Researcher: What is the target, and where does the binder sit on it?

Modeller: It is a KEOPS complex subunit from Candidatus Bathyarchaeota. The site spans a helical face, a neighbouring loop and the edge of a beta sheet. The structures, and every verdict on whether an edit helps binding, are computed rather than measured.

Researcher: The target sequence is: MEAKITLEYRDSKTADAVVNAVSPDNFKTPAELFIKTTRKNHSVLTEIKTEGKLSTLIATIDDLLFCISTAEQVLRTVNRNRLEQH

The starting design, a 94-residue minibinder, is: QNPAYYFGLSPKEKQAMLERGLSKQVSDPKLKALVKEKVKEEMKKNAEEPPFQLKEGDKVKHRGNLLGQEADVYESKNEKIIIAPNRSITIKKN

A model of the two together, with the target as the first chain:
Amino acid sequence: MEAKITLEYRDSKTADAVVNAVSPDNFKTPAELFIKTTRKNHSVLTEIKTEGKLSTLIATIDDLLFCISTAEQVLRTVNRNRLEQH
Amino acid sequence: QNPAYYFGLSPKEKQAMLERGLSKQVSDPKLKALVKEKVKEEMKKNAEEPPFQLKEGDKVKHRGNLLGQEADVYESKNEKIIIAPNRSITIKKN
């Protein structure tokens, strides 16, 4: 089984920030689970491949999107505060 | 059940990952403190209302939520596609 998650952002700086926010230094994923998150231009692409159950794939996507949502909301807040400094 | 299959990370480890990566985007100590506070706040919100939910529906098409946006969900025997503005998920169930 495999999944592709595509997220489009306004600019490459935002896309890079998202990738950095959801890329841990140490993966502890099961051996049968492949996950890769990359940026291309303004897009963030996550590819997930597993030979396990669909429920494992869905839980992995849920976990990723939990982190993505957190990162997006934090970036929105930080960007507002930068603009206020002017 | 353990929902941590994406990274194999505990909630505390996920929080540290997010704080570290997002703090690199700012140099001002006040903004770094804001990042730390906001990560905690948003993780709590997402735990209470998960940002990815699919409603039960027809096998061909139904509605869902993807990162706070209404999404169309298309499902066949071997494939599921979730589409919202500026984001998509494709699942191949081989």
């Amino acid at each position: 089984m495999e999944a592709k998650i595509t997220l489009e952002y306004r600019d490459s700086k935002t896309a890079d920030a998202v990738v950095n926010a959801v890329s841990p230094d140490n993966f502890k994923t099961p051996a049968e689970l492949f996950i890769k998150t990359t940026r291309k231009n303004h897009s963030v692409l996550t590819e997930i491949k597993t030979e396990g159950k669909l429920s494992t794939l869905i839980a992995t996507i849920d976990d990723l999107l939990f982190c993505i949502s957190t990162a997006e909301q934090v970036l929105r807040t930080v960007n507002r505060n930068r603009l206020e400094q002017h | 059940q353990n929902p941590a299959y994406y990274f194999g990370l505990s909630p505390k480890e996920k929080q540290a990952m997010l704080e570290r990566g997002l703090s690199k985007q700012v140099s001002d100590p006040k903004l770094k403190a804001l990042v730390k506070e906001k990560v905690k706040e948003e993780m709590k919100k997402n735990a209470e209302e998960p940002p990815f939910q699919l409603k039960e529906g027809d096998k061909v098409k139904h509605r869902g939520n993807l990162l706070g946006q209404e999404a169309d969900v298309y499902e066949s025997k071997n494939e599921k596609i979730i589409i919202a503005p500026n984001r998509s998920i494709t699942i191949k169930k081989n």

The first round makes F7Y in the binder. What happens?

Modeller: F7, in a loop, rests against target F27. With tyrosine the modelled interface is about the same, so the starting design remains the incumbent, the best so far and the base for the next edit. Y7 only grazes target K28, and binder L66 leaves target L65, suggesting that neither lost contact is essential.

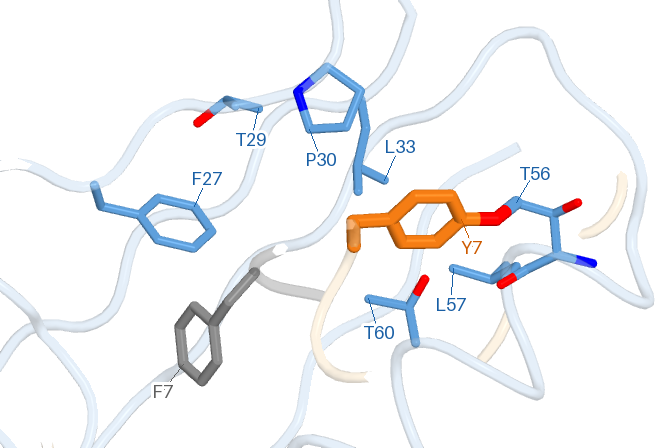
F7Y near target F27, T29 and P30, with the old side chain gray, the new one orange and target residues blue. Throughout, dashed lines are the polar contacts of just the one model drawn; the discussion ignores those that don't recur across predictions.

Researcher: What about P3N, K14N and S88M together?

Modeller: Loop residue P3 has no lasting contact, K14 in the first helix touches target C67 and forms a salt bridge with D63, and S88 pairs its backbone with target T6. The modelled interface holds level, and the edits are dropped. N3 stays free and N14 loses the bridge, while M88 keeps the backbone hydrogen bond, which needs no serine hydroxyl. New contacts from binder Y6 and L34 may offset the losses.

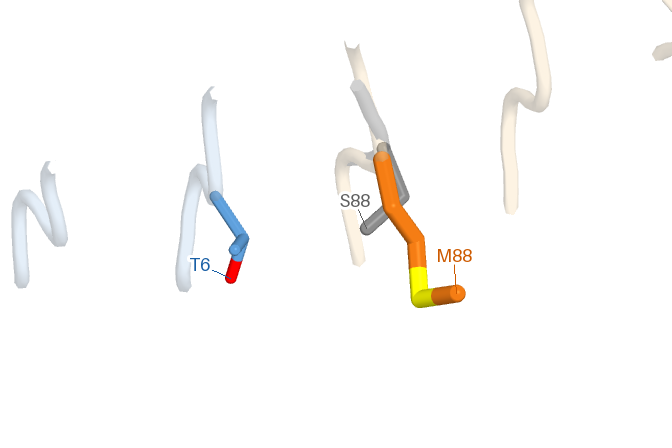
S88M beside target T6.

Researcher: And M43L?

Modeller: M43, in the second helix, lies against target F66. The modelled interface improves, and this becomes the incumbent. L43 touches both F66 and T70 of the target, although binder N46 loses a hydrogen bond to target S69. The branched, less flexible leucine probably fits this helical surface more snugly.

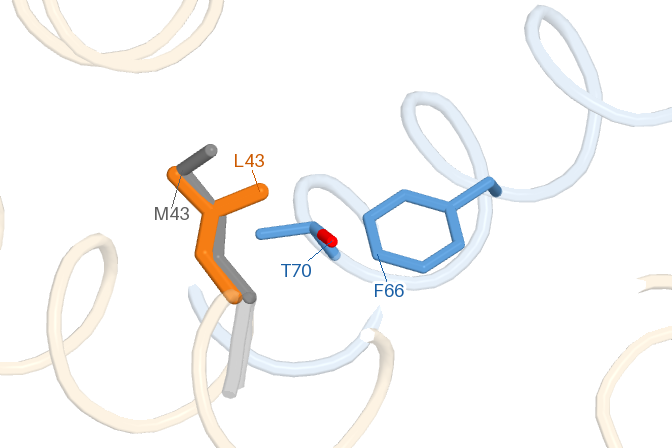
M43L with target F66 and T70.

Researcher: How do F7N, L67G and I89V fare?

Modeller: In this incumbent, F7 only brushes the target around K28, loop residue L67 meets target L65 and S69, and strand residue I89 meets target I5 and I61. Little changes in the modelled interface, so the incumbent stays. N7 reaches target T29, G67 loses contact, and V89 keeps both partners. Extra packing by binder Y6 may compensate.

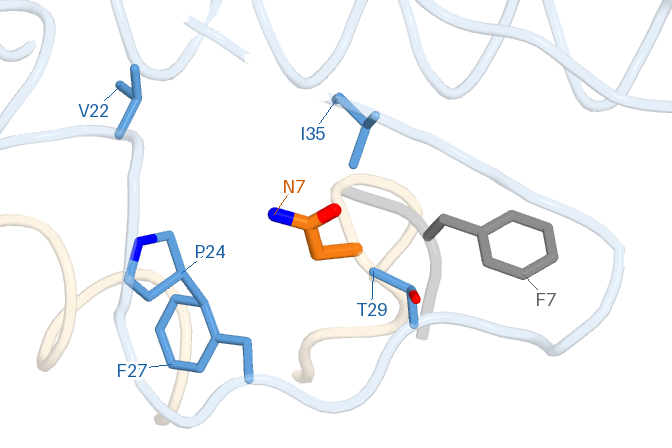
F7N near target P24, F27 and T29, with the old binder overlaid on the new pose.

Researcher: What of F7I, E42S and F52I?

Modeller: F7 is loosely engaged, E42 in the second helix lies on target Q73 and V74, and loop residue F52 touches target D62. The modelled interface is again comparable, and nothing is kept. I7 packs against target P24 and I35, S42 hydrogen-bonds to target Q73, and I52 makes only glancing contact. Gains and losses plausibly cancel.

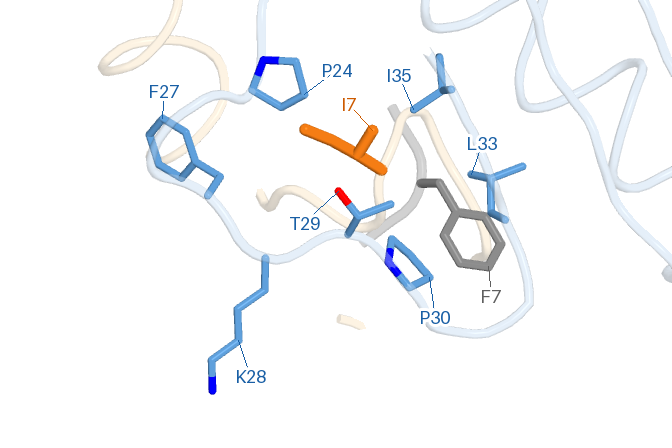
F7I among target P24, F27 and I35.

Researcher: What does L9F do?

Modeller: L9, in a loop, skims target P24. The edit leaves the modelled interface much as it was and is not retained. F9 does settle against target P24 and K28, so added packing here seems to be worth little.

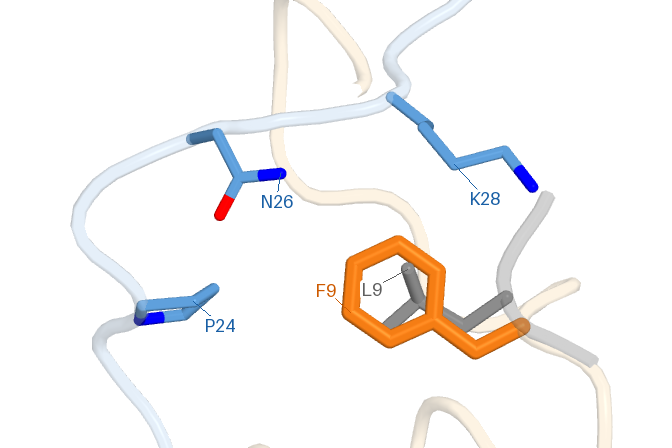
L9F beside target P24, N26 and K28.

Researcher: And Q53L?

Modeller: Q53, in the first strand, just reaches target D62. The modelled interface deteriorates, so the incumbent stands. L53 finds no steady partner, though binder F7 gains contacts with target P24 and K28. In this setting, leucine may leave a nonpolar group exposed with nothing to bury it.

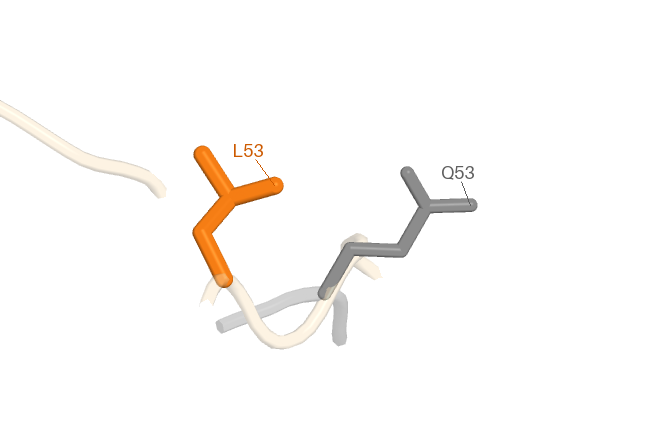
Q53L, with the old binder overlaid on the new pose.

Researcher: What follows from K38I?

Modeller: K38, in the second helix, lies across target V74 and T77. With isoleucine the modelled interface deteriorates, and the edit is dropped. I38 touches the same residues, so the contacts do not explain the result.

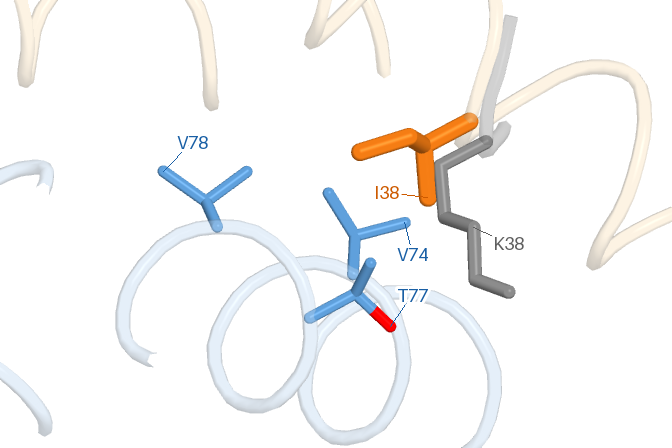
K38I with target V74, T77 and V78.

Researcher: How about T90Q?

Modeller: T90 forms a backbone hydrogen bond with target K4 at the sheet edge. The modelled interface holds steady, and the incumbent stays. Q90 keeps that bond, presumably because the pairing depends on the main chain. Binder M17 loses target P24 without evident cost.

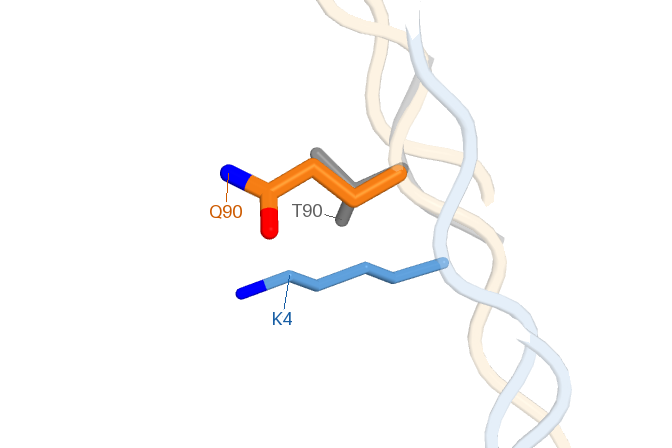
T90Q beside target K4.

Researcher: What happens with L18F, R20P and V26R?

Modeller: In the first helix, L18 sits among target A21, C67 and T70, and R20 forms a salt bridge with target D25. Loop residue V26 grazes target V78 and R82. The modelled interface deteriorates sharply, and the edits are discarded. The binder cannot be placed reliably, so its new contacts are unknown. Phenylalanine may crowd the site and proline may disrupt the helix, but no edit can be singled out.

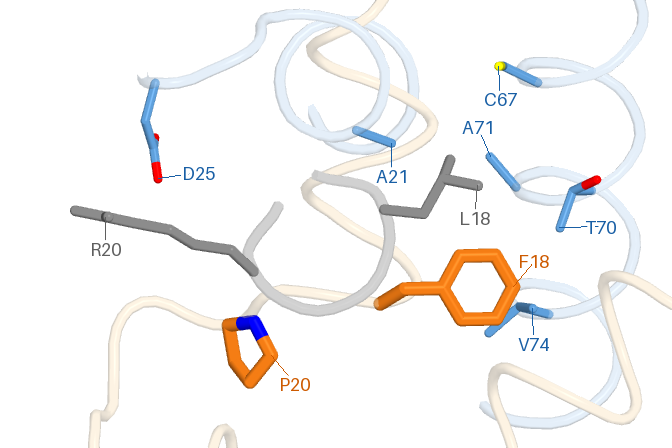
L18F and R20P overlaid on the earlier design's pose, near target A21, D25, C67 and T70.

Researcher: And L9R, L18Y and E42R?

Modeller: L9 skims target P24, L18 occupies that same niche, and E42 touches target Q73 and V74. Here too the modelled interface deteriorates greatly, leaving the incumbent in place. No dependable binding arrangement emerges. Both rounds put an aromatic ring at binder position 18, which suggests limited room, although the arginines could also be responsible.

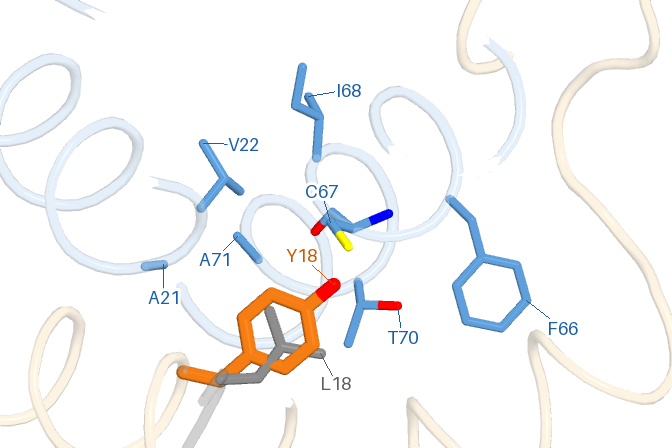
L18Y among target A21, C67, T70 and A71.

Researcher: What about M17Y?

Modeller: M17, in the first helix, nestles against target V22, P24 and C67. The modelled interface deteriorates, so methionine stays. Y17 contacts target N26 and F27 instead, and binder I89 loses target I61. The rigid ring probably cannot follow flexible methionine into the space between the target's loop and helices.

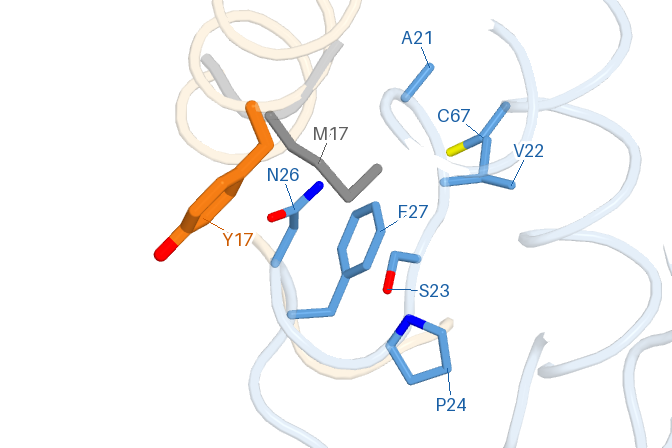
M17Y with target V22, P24, N26, F27 and C67.

Researcher: How does I89Y fare?

Modeller: I89 packs against target I5 and I61. The modelled interface comes out about even, and the edit is not kept. Y89 only brushes target K4 and I5, the pose shifts, and binder N86 and R87 lose their links to target E8, L7 and E72. The ring may be too bulky for the original arrangement, but the contacts do not explain why there is no net cost.

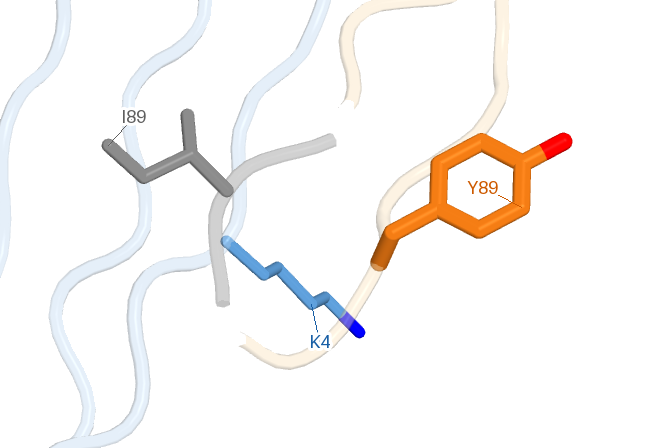
I89Y near target K4, with the old binder overlaid on the new pose.

Researcher: And Y6I?

Modeller: Loop residue Y6 leans on target D63. This edit makes the modelled interface deteriorate, and it is dropped. Yet I6 touches target T60, D63 and L64 and adds a backbone hydrogen bond to D63. Elsewhere binder L54 loses target I58, which might contribute, but the local contacts offer no explanation.

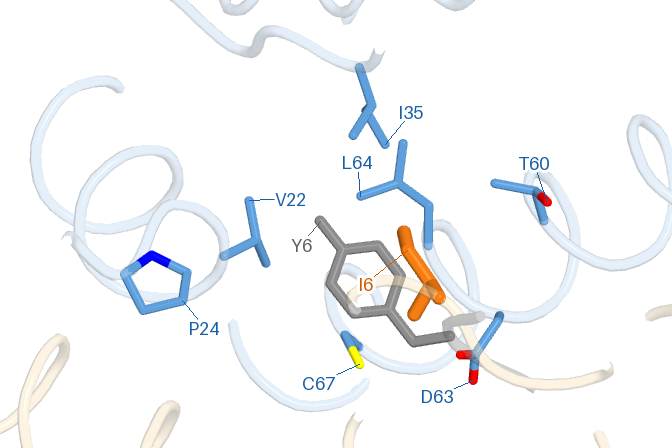
Y6I near target T60, D63 and L64.

Researcher: What do P51H, F52D and S88I do?

Modeller: Loop residue P51 has no steady partner, F52 touches target D62, and S88 pairs with target T6. The modelled interface deteriorates, and the incumbent remains. H51 and D52 make no lasting contact, and I88 loses the backbone bond. Weaker strand pairing, or repulsion between binder D52 and target D62, could be the cause.

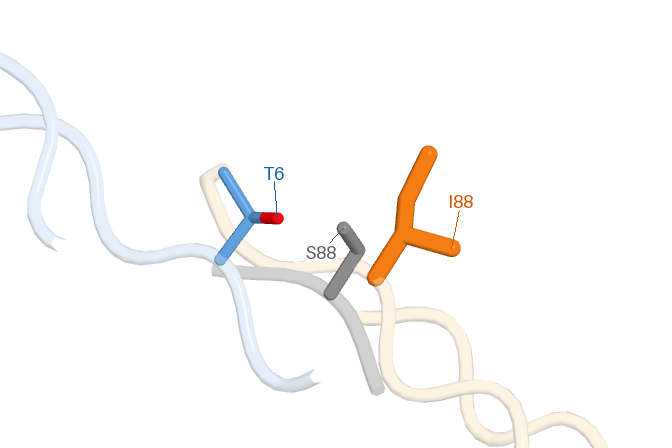
S88I beside target T6.

Researcher: What about Q25S, Q53L and L54K?

Modeller: Q25, in the first helix, touches target A17 and makes a backbone hydrogen bond to target R82. Q53 grazes target D62, and L54 rests on target I58. The modelled interface improves greatly, giving a new incumbent. S25 and K54 make only light contact, but L53 now packs against target I61 and hydrogen-bonds through its backbone to D62. Binder F52 also gains a backbone bond to target D62, and both it and binder A47 meet target F66. This stretch seems to seat more closely on the target helix. Since Q53L alone was harmful, the gain appears to need one or both companion edits.

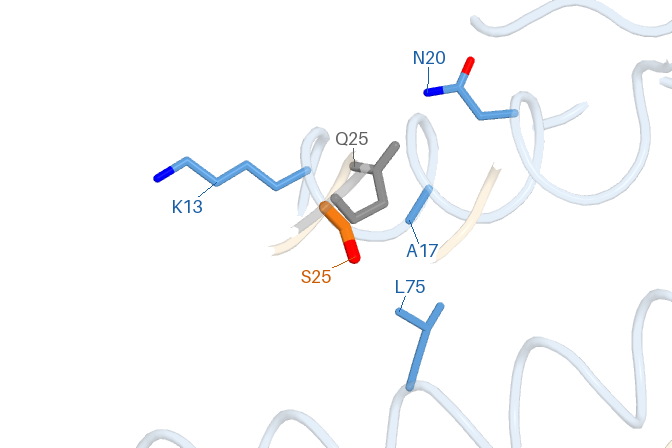
Q25S near target A17, N20 and L75.

Researcher: Which design is best overall?

Modeller: The one carrying Q25S, M43L, Q53L and L54K. Its interface is confidently predicted, and modelled as far better than the starting one. Its sequence is: QNPAYYFGLSPKEKQAMLERGLSKSVSDPKLKALVKEKVKEELKKNAEEPPFLKKEGDKVKHRGNLLGQEADVYESKNEKIIIAPNRSITIKKN

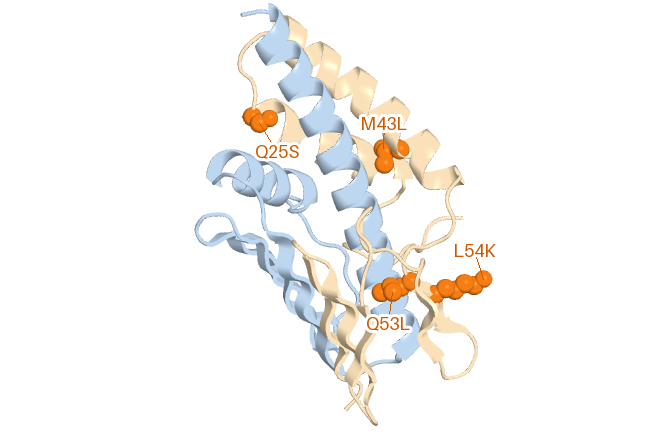
The whole final complex, with the target pale blue, the binder pale orange and side chains that differ from the start as orange spheres.

Researcher: So what does this target want from a binder?

Modeller: The predictions favor aliphatic side chains against its helical face: flexible methionine at binder position 17 near target V22, leucine at 18 by target A21 and C67, and leucine at 43 on target F66 and T70. Binder L22, V35 and V39 cover target V74, though they were never varied. Binder Y6 and K38 are each preferred to isoleucine, for unclear reasons.

They also favor binder F52 and L53 lying along target I61 to F66, with backbone bonds to D62, though L53 is favored only in the company of S25 and K54. At the sheet edge, binder positions 86, 88, 90 and 92 pair with the target's backbone, and M88 and Q90 are tolerated. Binder position 7 accepts varied side chains without clear gain.

The predictions argue against tyrosine at binder position 17 and against Q53L alone. Less certainly, because those edits came in groups, they argue against aromatics at 18, proline at 20, an acid at 52 and isoleucine at 88.